# A nanobody meets a phage protein: side chains at a mixed interface

How does a binder cover a surface that is partly oily, partly polar and partly charged? Burying nonpolar groups is usually favorable, but every polar group that loses its water needs a new partner. Our target, a phage family protein, poses this problem across a site made of helices and adjoining loops. Our binder is a nanobody of 122 residues.

Target sequence: MLDNLEKARQEKNISLVSMATVLGVKYQTLREKINGTSEFKFKEALIIQEEFFPEYEIKFLFKK

Starting nanobody: QVQLVETGGGLVQAGGSLRLSCAASGNISSFSLMGWYRQAPGKQRELVAAITRSGATNYADSVQGRFTISRDNAKNAVYLQMNSLTPEDTAVYFCNAERRLSRRTGRFYDYWGQGTQVTVSS

Predicted structure:
Amino acid sequence: MLDNLEKARQEKNISLVSMATVLGVKYQTLREKINGTSEFKFKEALIIQEEFFPEYEIKFLFKK
Amino acid sequence: QVQLVETGGGLVQAGGSLRLSCAASGNISSFSLMGWYRQAPGKQRELVAAITRSGATNYADSVQGRFTISRDNAKNAVYLQMNSLTPEDTAVYFCNAERRLSRRTGRFYDYWGQGTQVTVSS
């Protein structure tokens, strides 16, 4: 579980659908990446940080 | 205040088509995401389709290939074209929109329409 990412997402009221759509992945695929069942690619993590969380460091958001 | 109004619902036979429209107050280019959700009796509301400002789309597996979401900036509307309808598509369909309240660090807000009934008879 990427706890820091999920907490930041909820605090900013960012929908999982919005993140999945920006990444070009299915909603269920994003859920699997967030809960740790599969991994984010570095490029995906960069897109998420730049689009949704520019005030956060990428290392913090994606820390396991 | 943002208002979303759905139209185009109704009764249709299985195999038929419907086109849903969502008219928004204000300019739809201000929304980072617009989309359609549906809720059948006794079920949770589920994603049907979503579209970003740049045109990227996401579809539920159950509607992939049959439904198409689009936006028309000139008419300030978002559409859902629904083809090859089945009774399992029967639900209330809700328009949804999201936007960032401030620049890149702000909170997002989401907005919902009142819903339009789609009924697909066998």

Every structure and every verdict on binding here comes from prediction, with nothing measured. Residues are numbered sequentially along each chain, without an antibody numbering scheme.

At the start, the binder's Leu33, Leu47, Thr52 and Asn58 lie along the target helix bearing Val17, Ser18 and Thr21. Its Tyr59, Asp61 and Gln64 gather around target Lys26. CDR3, the third of the nanobody's variable loops, reaches the target's Glu11 to Ser15 stretch and an acidic region around Glu51. Each mutant is made from the best design so far, the incumbent, and compared with it.

## CDR3 and the helical face

What happens when Arg104Glu reverses a charge in the binder's CDR3?

Result: The mutant comes out behind in the prediction, and the starting design remains the incumbent. Arg104 hydrogen-bonds to the backbone of target Glu50 and rests against Pro54, whereas Glu104 finds no lasting contact. A carboxylate cannot donate that hydrogen bond, and the acidic neighborhood may also repel it.

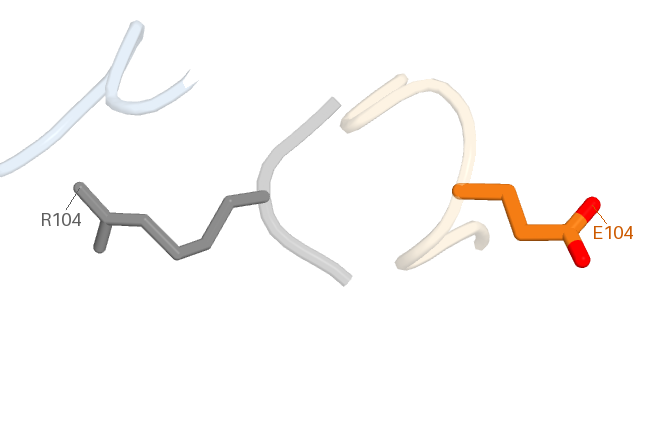
Arg104Glu is shown with the old binder laid onto the new pose, the old side chain gray and the new one orange; target residues, blue in close-ups, are too distant to appear. Throughout, dashed lines are the polar contacts of just the one model drawn; a bond that most other predictions lack is treated as absent in the text.

Suppose two CDR3 arginines become neutral, with Arg100Ile + Arg104Thr. How does the design fare?

Result: Predicted affinity is far lower, and the pair is dropped. Binder Arg100 normally forms a salt bridge with target Glu51 and a hydrogen bond to its backbone. Isoleucine can do neither, and threonine lacks the reach of Arg104. The model cannot place this mutant reliably, so lost polar anchoring is an inference, and the blame cannot be divided.

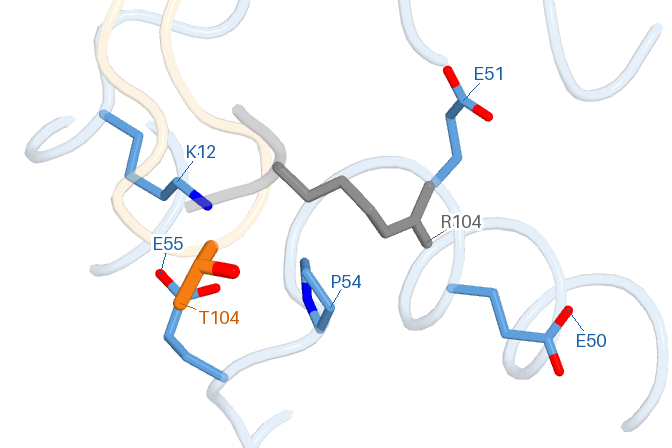
Arg104Thr, with the mutant laid onto the earlier design's pose, appears near target Lys12, Glu50, Glu51, Pro54 and Glu55.

What does an aromatic ring do in CDR1, introduced by Leu33Tyr?

Result: This is a much poorer predicted binder, so leucine stays. Binder Leu33 fits against target Val17, Ser18 and Thr21, while the tyrosine mutant has no dependable bound arrangement. A longer, rigid side chain tipped with a hydroxyl may be too much to accommodate against this helix.

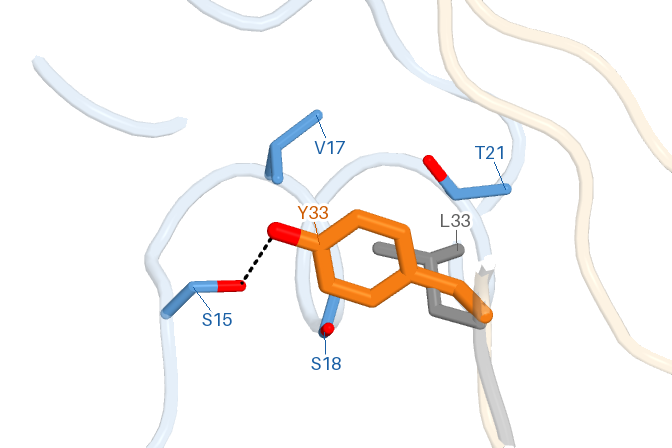
Leu33Tyr is shown beside target Ser15, Val17, Ser18 and Thr21.

And if Arg107Gly removes a CDR3 side chain altogether?

Result: By the model, the mutant is far less likely to bind, and it is set aside. Binder Arg107 lies along target Lys12 and hydrogen-bonds to the backbone of Glu11. With glycine, the docking becomes uncertain, plausibly because the side chain is gone and the loop is more flexible.

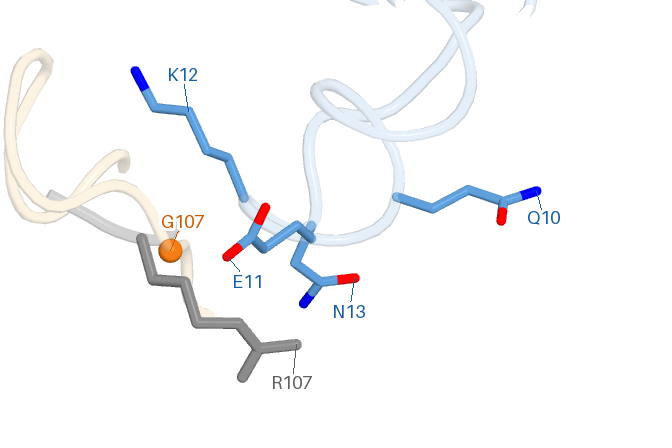
Arg107Gly appears with target Gln10, Glu11, Lys12 and Asn13.

What about trading two binder tyrosines for charged residues, with Tyr59Arg + Tyr109Glu?

Result: The pair falls far behind in the prediction, and both tyrosines stay. In CDR2, residue 59 keeps its backbone hydrogen bond to target Lys26. In CDR3, residue 109 only grazes target Asn13, before and after. These contacts do not explain the loss.

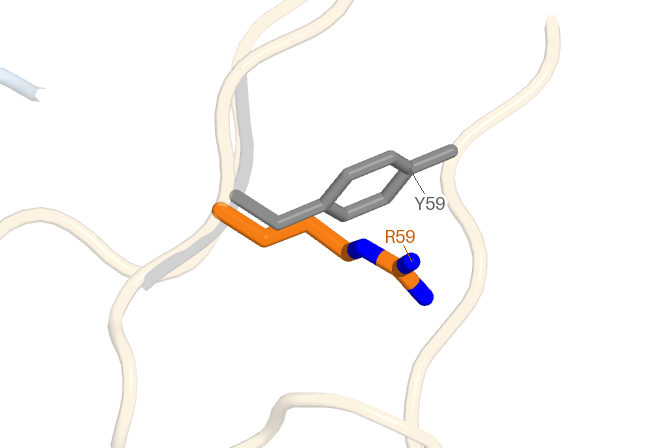
Tyr59Arg is shown with no target residue near enough to draw.

## Around the target's Lys12 and Thr21

How does Arg107Ala behave, given that alanine restrains the binder's backbone more than glycine does?

Result: Predicted affinity is again far below the incumbent's, and alanine is discarded. No trustworthy complex emerges. Since glycine and alanine both fare badly, flexibility alone is an unlikely explanation. A methyl group probably cannot replace arginine's contacts with target Glu11 and Lys12.

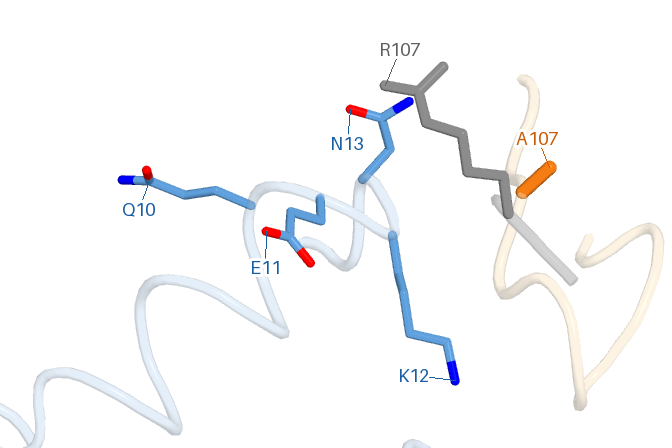
Arg107Ala is drawn beside the target stretch from Gln10 to Asn13.

What if the same position takes a medium-sized polar side chain, Arg107Asn?

Result: The mutant is a poorer predicted binder, though the drop is smaller than with glycine or alanine. Asn107 still leans on target Lys12 but loses the hydrogen bond to the Glu11 backbone. The series suggests that some bulk preserves the packing, while arginine's length supplies the polar contact as well. Arg107 stays.

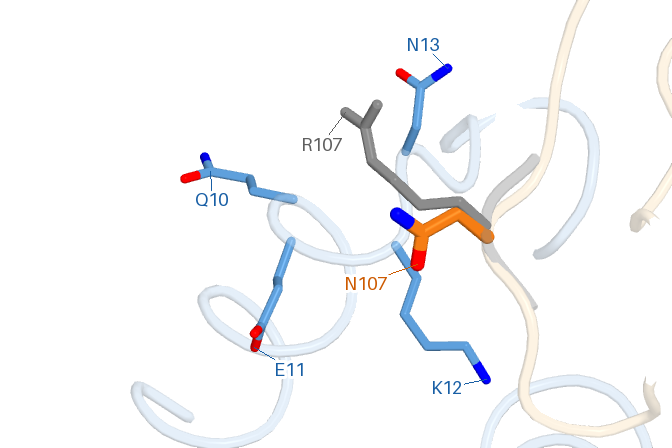
Arg107Asn is shown alongside target Gln10, Glu11, Lys12 and Asn13.

Now make a CDR1 position polar and a CDR3 position nonpolar. What follows from Leu33Asn + Arg104Leu?

Result: The model finds binding much less likely, and neither substitution is kept. The complex is too uncertain for new contacts to be read. Asparagine may be a poor neighbor for target Val17, and leucine cannot reproduce the hydrogen bond from Arg104 to the target's Glu50 backbone. Either or both could be responsible.

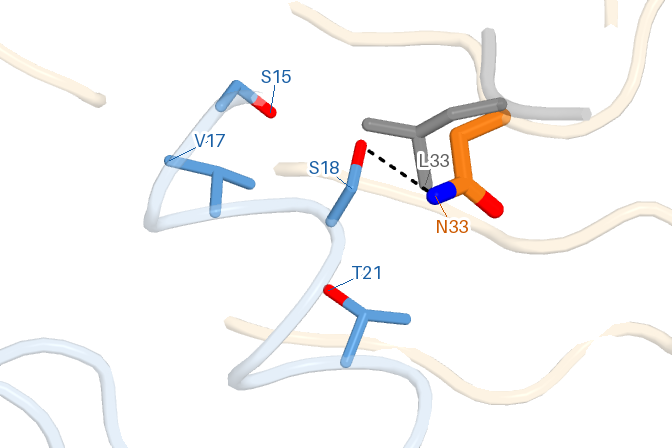
Leu33Asn appears with target Ser15, Val17, Ser18 and Thr21.

What does Phe108Leu do, keeping a CDR3 position hydrophobic while changing its shape?

Result: It comes out far behind in the prediction, so Phe108 remains. The phenylalanine nestles against target Ile14 and Phe52, while its backbone hydrogen-bonds to Asn13 and to the backbone of Lys12. Leucine has the same backbone groups, yet the mutant finds no convincing placement. The ring may therefore help seat the loop where those bonds can form.

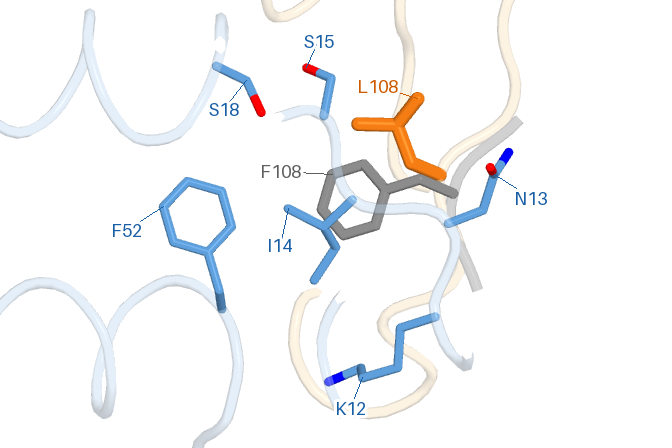
Phe108Leu is shown among target Lys12, Asn13, Ile14, Ser15, Ser18 and Phe52.

How does CDR2 respond when Asn58His exchanges one hydrogen-bonding side chain for another?

Result: Computed affinity is much lower, and the incumbent stands. Binder Asn58 touches target Thr21 and hydrogen-bonds to the backbone of Val25, whereas the histidine mutant cannot be positioned with confidence. A backbone partner has little freedom to move, so the larger ring may present its polar atoms in unsuitable places.

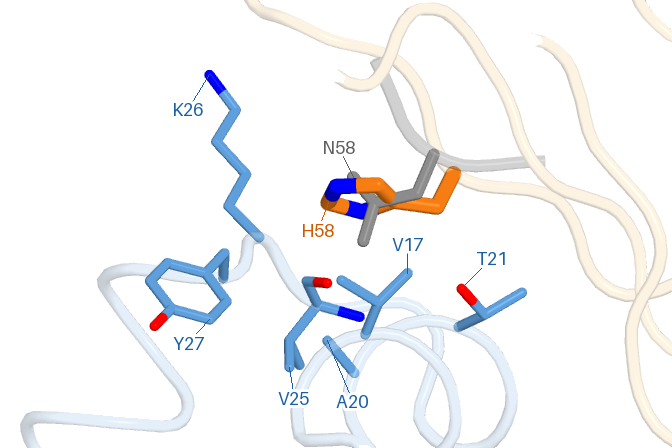
Asn58His is drawn with target Val17, Ala20, Thr21, Val25, Lys26 and Tyr27.

What happens when leucine at 108 has company in CDR3, as Thr105Glu + Phe108Leu?

Result: This too is a far poorer predicted binder, and it is not carried forward. Its bound geometry is unresolved. Binder Thr105 normally sits against target Glu55, where another glutamate could be repelled. But Phe108Leu causes a large loss alone, so we learn little about Thr105Glu itself.

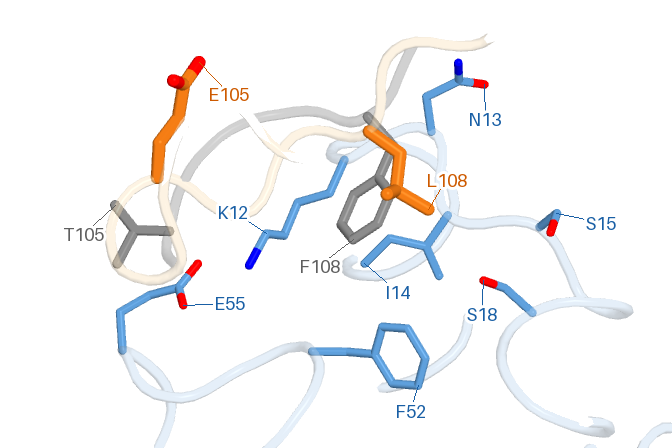
Thr105Glu + Phe108Leu is shown with target residues including Lys12, Ile14, Phe52 and Glu55.

## Around the target's Ser18, Glu51 and Phe52

Neither Ser32 in CDR1 nor Arg53 in CDR2 makes a persistent target contact. What comes of Ser32Phe + Arg53Lys?

Result: The mutant comes out ahead in the prediction and becomes the incumbent, carrying both substitutions forward. Phe32 settles against target Ser18, Val22, Glu51 and Phe52, while Lys53 remains unengaged. Elsewhere, binder Glu98 gains a hydrogen bond to target Ser18, and the backbone of binder Thr105 gains one to target Lys12. The ring's coverage of a partly nonpolar patch is the likelier cause, although this pair does not isolate it.

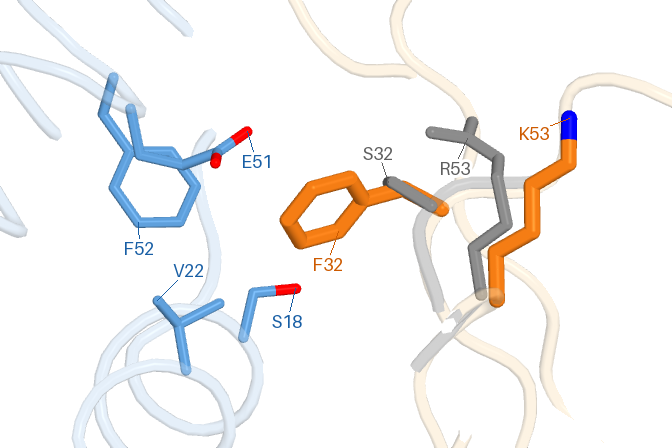
Ser32Phe + Arg53Lys appears with target Ser18, Val22, Glu51 and Phe52.

On this new incumbent, how does an aliphatic side chain compare, through Phe32Leu?

Result: Predicted affinity falls sharply, and Phe32 is retained. Leu32 still reaches target Val22 and Phe52 but no longer meets Ser18 or Glu51. The binder also loses Gln64's hydrogen bond to target Lys26 and Arg100's salt bridge to target Glu51. Hydrophobicity alone seems insufficient, and the broad ring may help set the orientation of the whole nanobody.

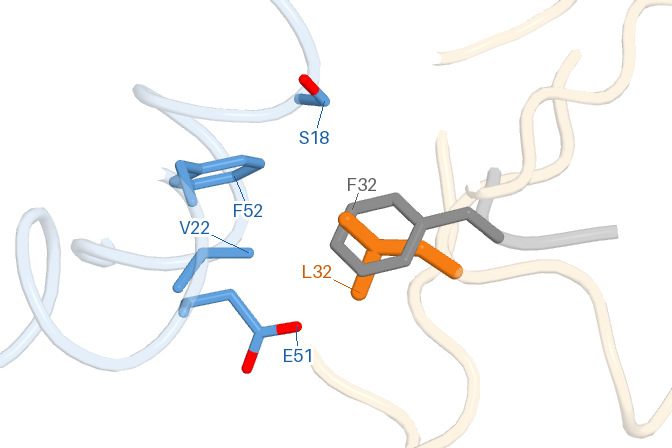
Phe32Leu is shown against target Ser18, Val22, Glu51 and Phe52.

What if two polar side chains in CDR3 become shorter, with Glu98Asp + Arg100His?

Result: The mutant is much less likely to bind, by the model, and is set aside. Binder Glu98 hydrogen-bonds to target Ser15 and Ser18, but Asp98 keeps only Ser18. His100 has no stable contact to replace arginine's hold on target Glu51. The hydrogen bonds from binder Gln64 to target Lys26 and from the binder's Thr105 backbone to target Lys12 also disappear. Shorter reach and histidine's mostly neutral state could both contribute.

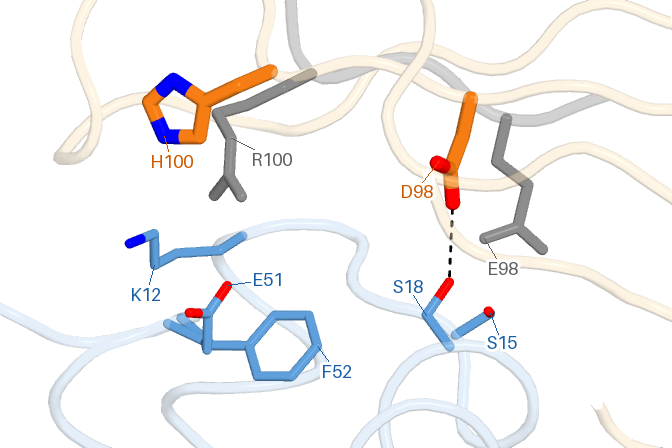
Glu98Asp + Arg100His is drawn with target Lys12, Ser15, Ser18, Glu51 and Phe52.

How do side chains that branch near the backbone suit CDR1 and CDR2, in Phe32Ile + Asn58Thr?

Result: The prediction puts this mutant far behind, leaving the incumbent in place. Ile32, like leucine, meets only target Val22 and Phe52. Thr58 stays against target Thr21 but loses the bond to the Val25 backbone. New contacts do appear: binder Thr52 and Arg100 touch target Val22 and Pro54, respectively, and binder Glu98 bonds to the target's Ser15 backbone. Yet binder Tyr59 and Gln64 release target Lys26, and Arg100 loses its salt bridge. The gains apparently fail to offset the losses, and neither substitution can be singled out.

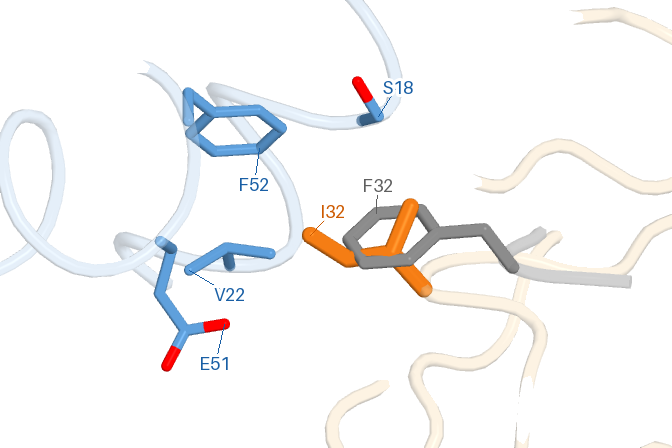
Phe32Ile appears beside target Ser18, Val22, Glu51 and Phe52.

## CDR2 and its surroundings

Binder Thr52 rests on target Thr21. What is the effect of Thr52Leu?

Result: The mutant is a better predicted binder and takes over as incumbent. Leu52 keeps the contact with Thr21 and extends to target Val22, which binder Phe32 also touches. Here a single substitution earns the credit, probably because a longer nonpolar side chain shields more of the helix from water.

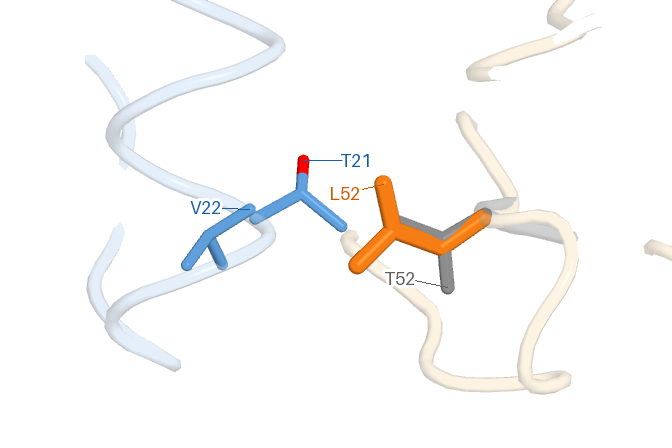
Thr52Leu is shown with target Thr21 and Val22.

What about Leu52Gln, which gives that position a similar size with an amide tip?

Result: Modelled affinity is far lower, so Leu52 stays. Gln52 only brushes target Thr21 and Val22. Taken together, threonine, leucine and glutamine suggest that this spot favors reach combined with nonpolar character. An amide would give up water with little to gain from a valine.

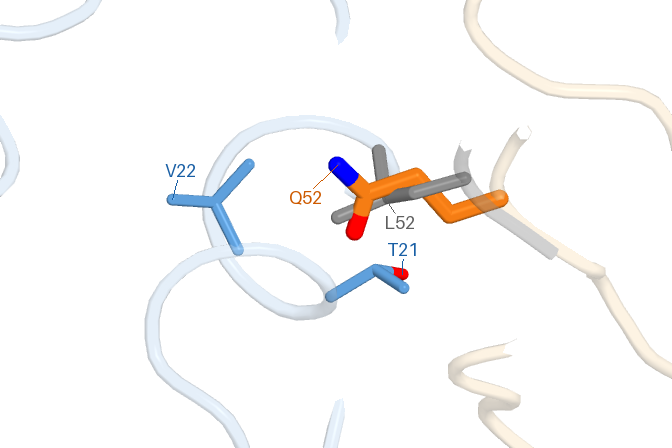
Leu52Gln is drawn next to target Thr21 and Val22.

How does the binder respond to Ser30Asp + Lys53Gly, adding a negative charge in CDR1 and removing a positive one in CDR2?

Result: The mutant is about level in the prediction, and the incumbent is kept. Neither position engages the target consistently, before or after. Unless the substitutions offset each other, both sites appear tolerant, which supports the inference that Phe32 mattered more than Lys53 when they arrived together.

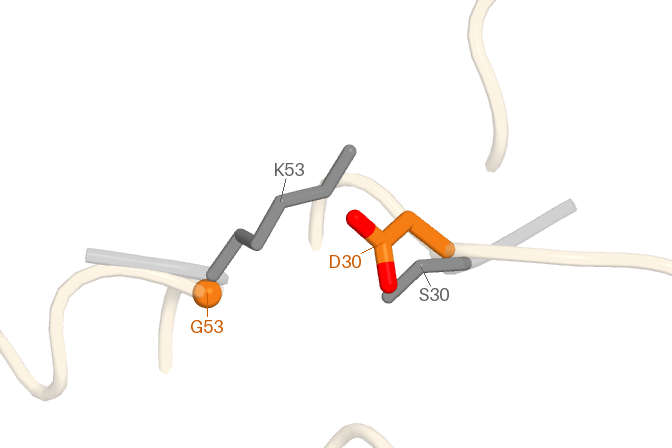
Ser30Asp + Lys53Gly is shown with no target residue close enough to include.

## The whole interface

The best design overall is Ser32Phe + Thr52Leu + Arg53Lys. It is a far better predicted binder than the starting nanobody, and its interface is modelled with confidence.

Final sequence: QVQLVETGGGLVQAGGSLRLSCAASGNISSFFLMGWYRQAPGKQRELVAAILKSGATNYADSVQGRFTISRDNAKNAVYLQMNSLTPEDTAVYFCNAERRLSRRTGRFYDYWGQGTQVTVSS

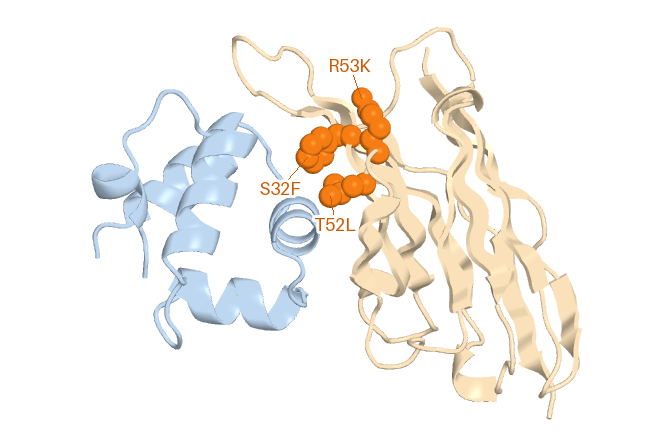
The final complex shows the target in pale blue and the binder in pale orange, with side chains that differ from the start as orange spheres.

So what does this target want from a binder? The predictions favor a closely fitted hydrophobic center. Binder Phe32 spans target Val22 and Phe52, and binder Phe108 covers target Ile14 and Phe52. Leucines at binder positions 33 and 52 line the target helix from Val17 to Val22, alongside the untested framework Leu47.

Around that center, they favor polar side chains of suitable reach: binder Asn58 for the target's Val25 backbone, Glu98 for its Ser15 and Ser18, Arg100 for its Glu51, and Arg107 for its Glu11 and Lys12. The evidence for positions 98 and 100 comes only from paired substitutions. In the final model, binder Tyr59, Asp61 and Gln64 hold target Lys26, and binder Arg103 also pairs with target Glu51, while Arg104 is no longer among the contacts.

The predictions disfavor aliphatic replacements for either phenylalanine, tyrosine at binder position 33, glutamine at 52, histidine at 58 and short side chains at 107. They also argue for keeping CDR3 positively charged where it faces the target's glutamates. Positions 30 and 53 appear to leave room for variation, but within the interface the model favors side chains that match in both shape and chemistry.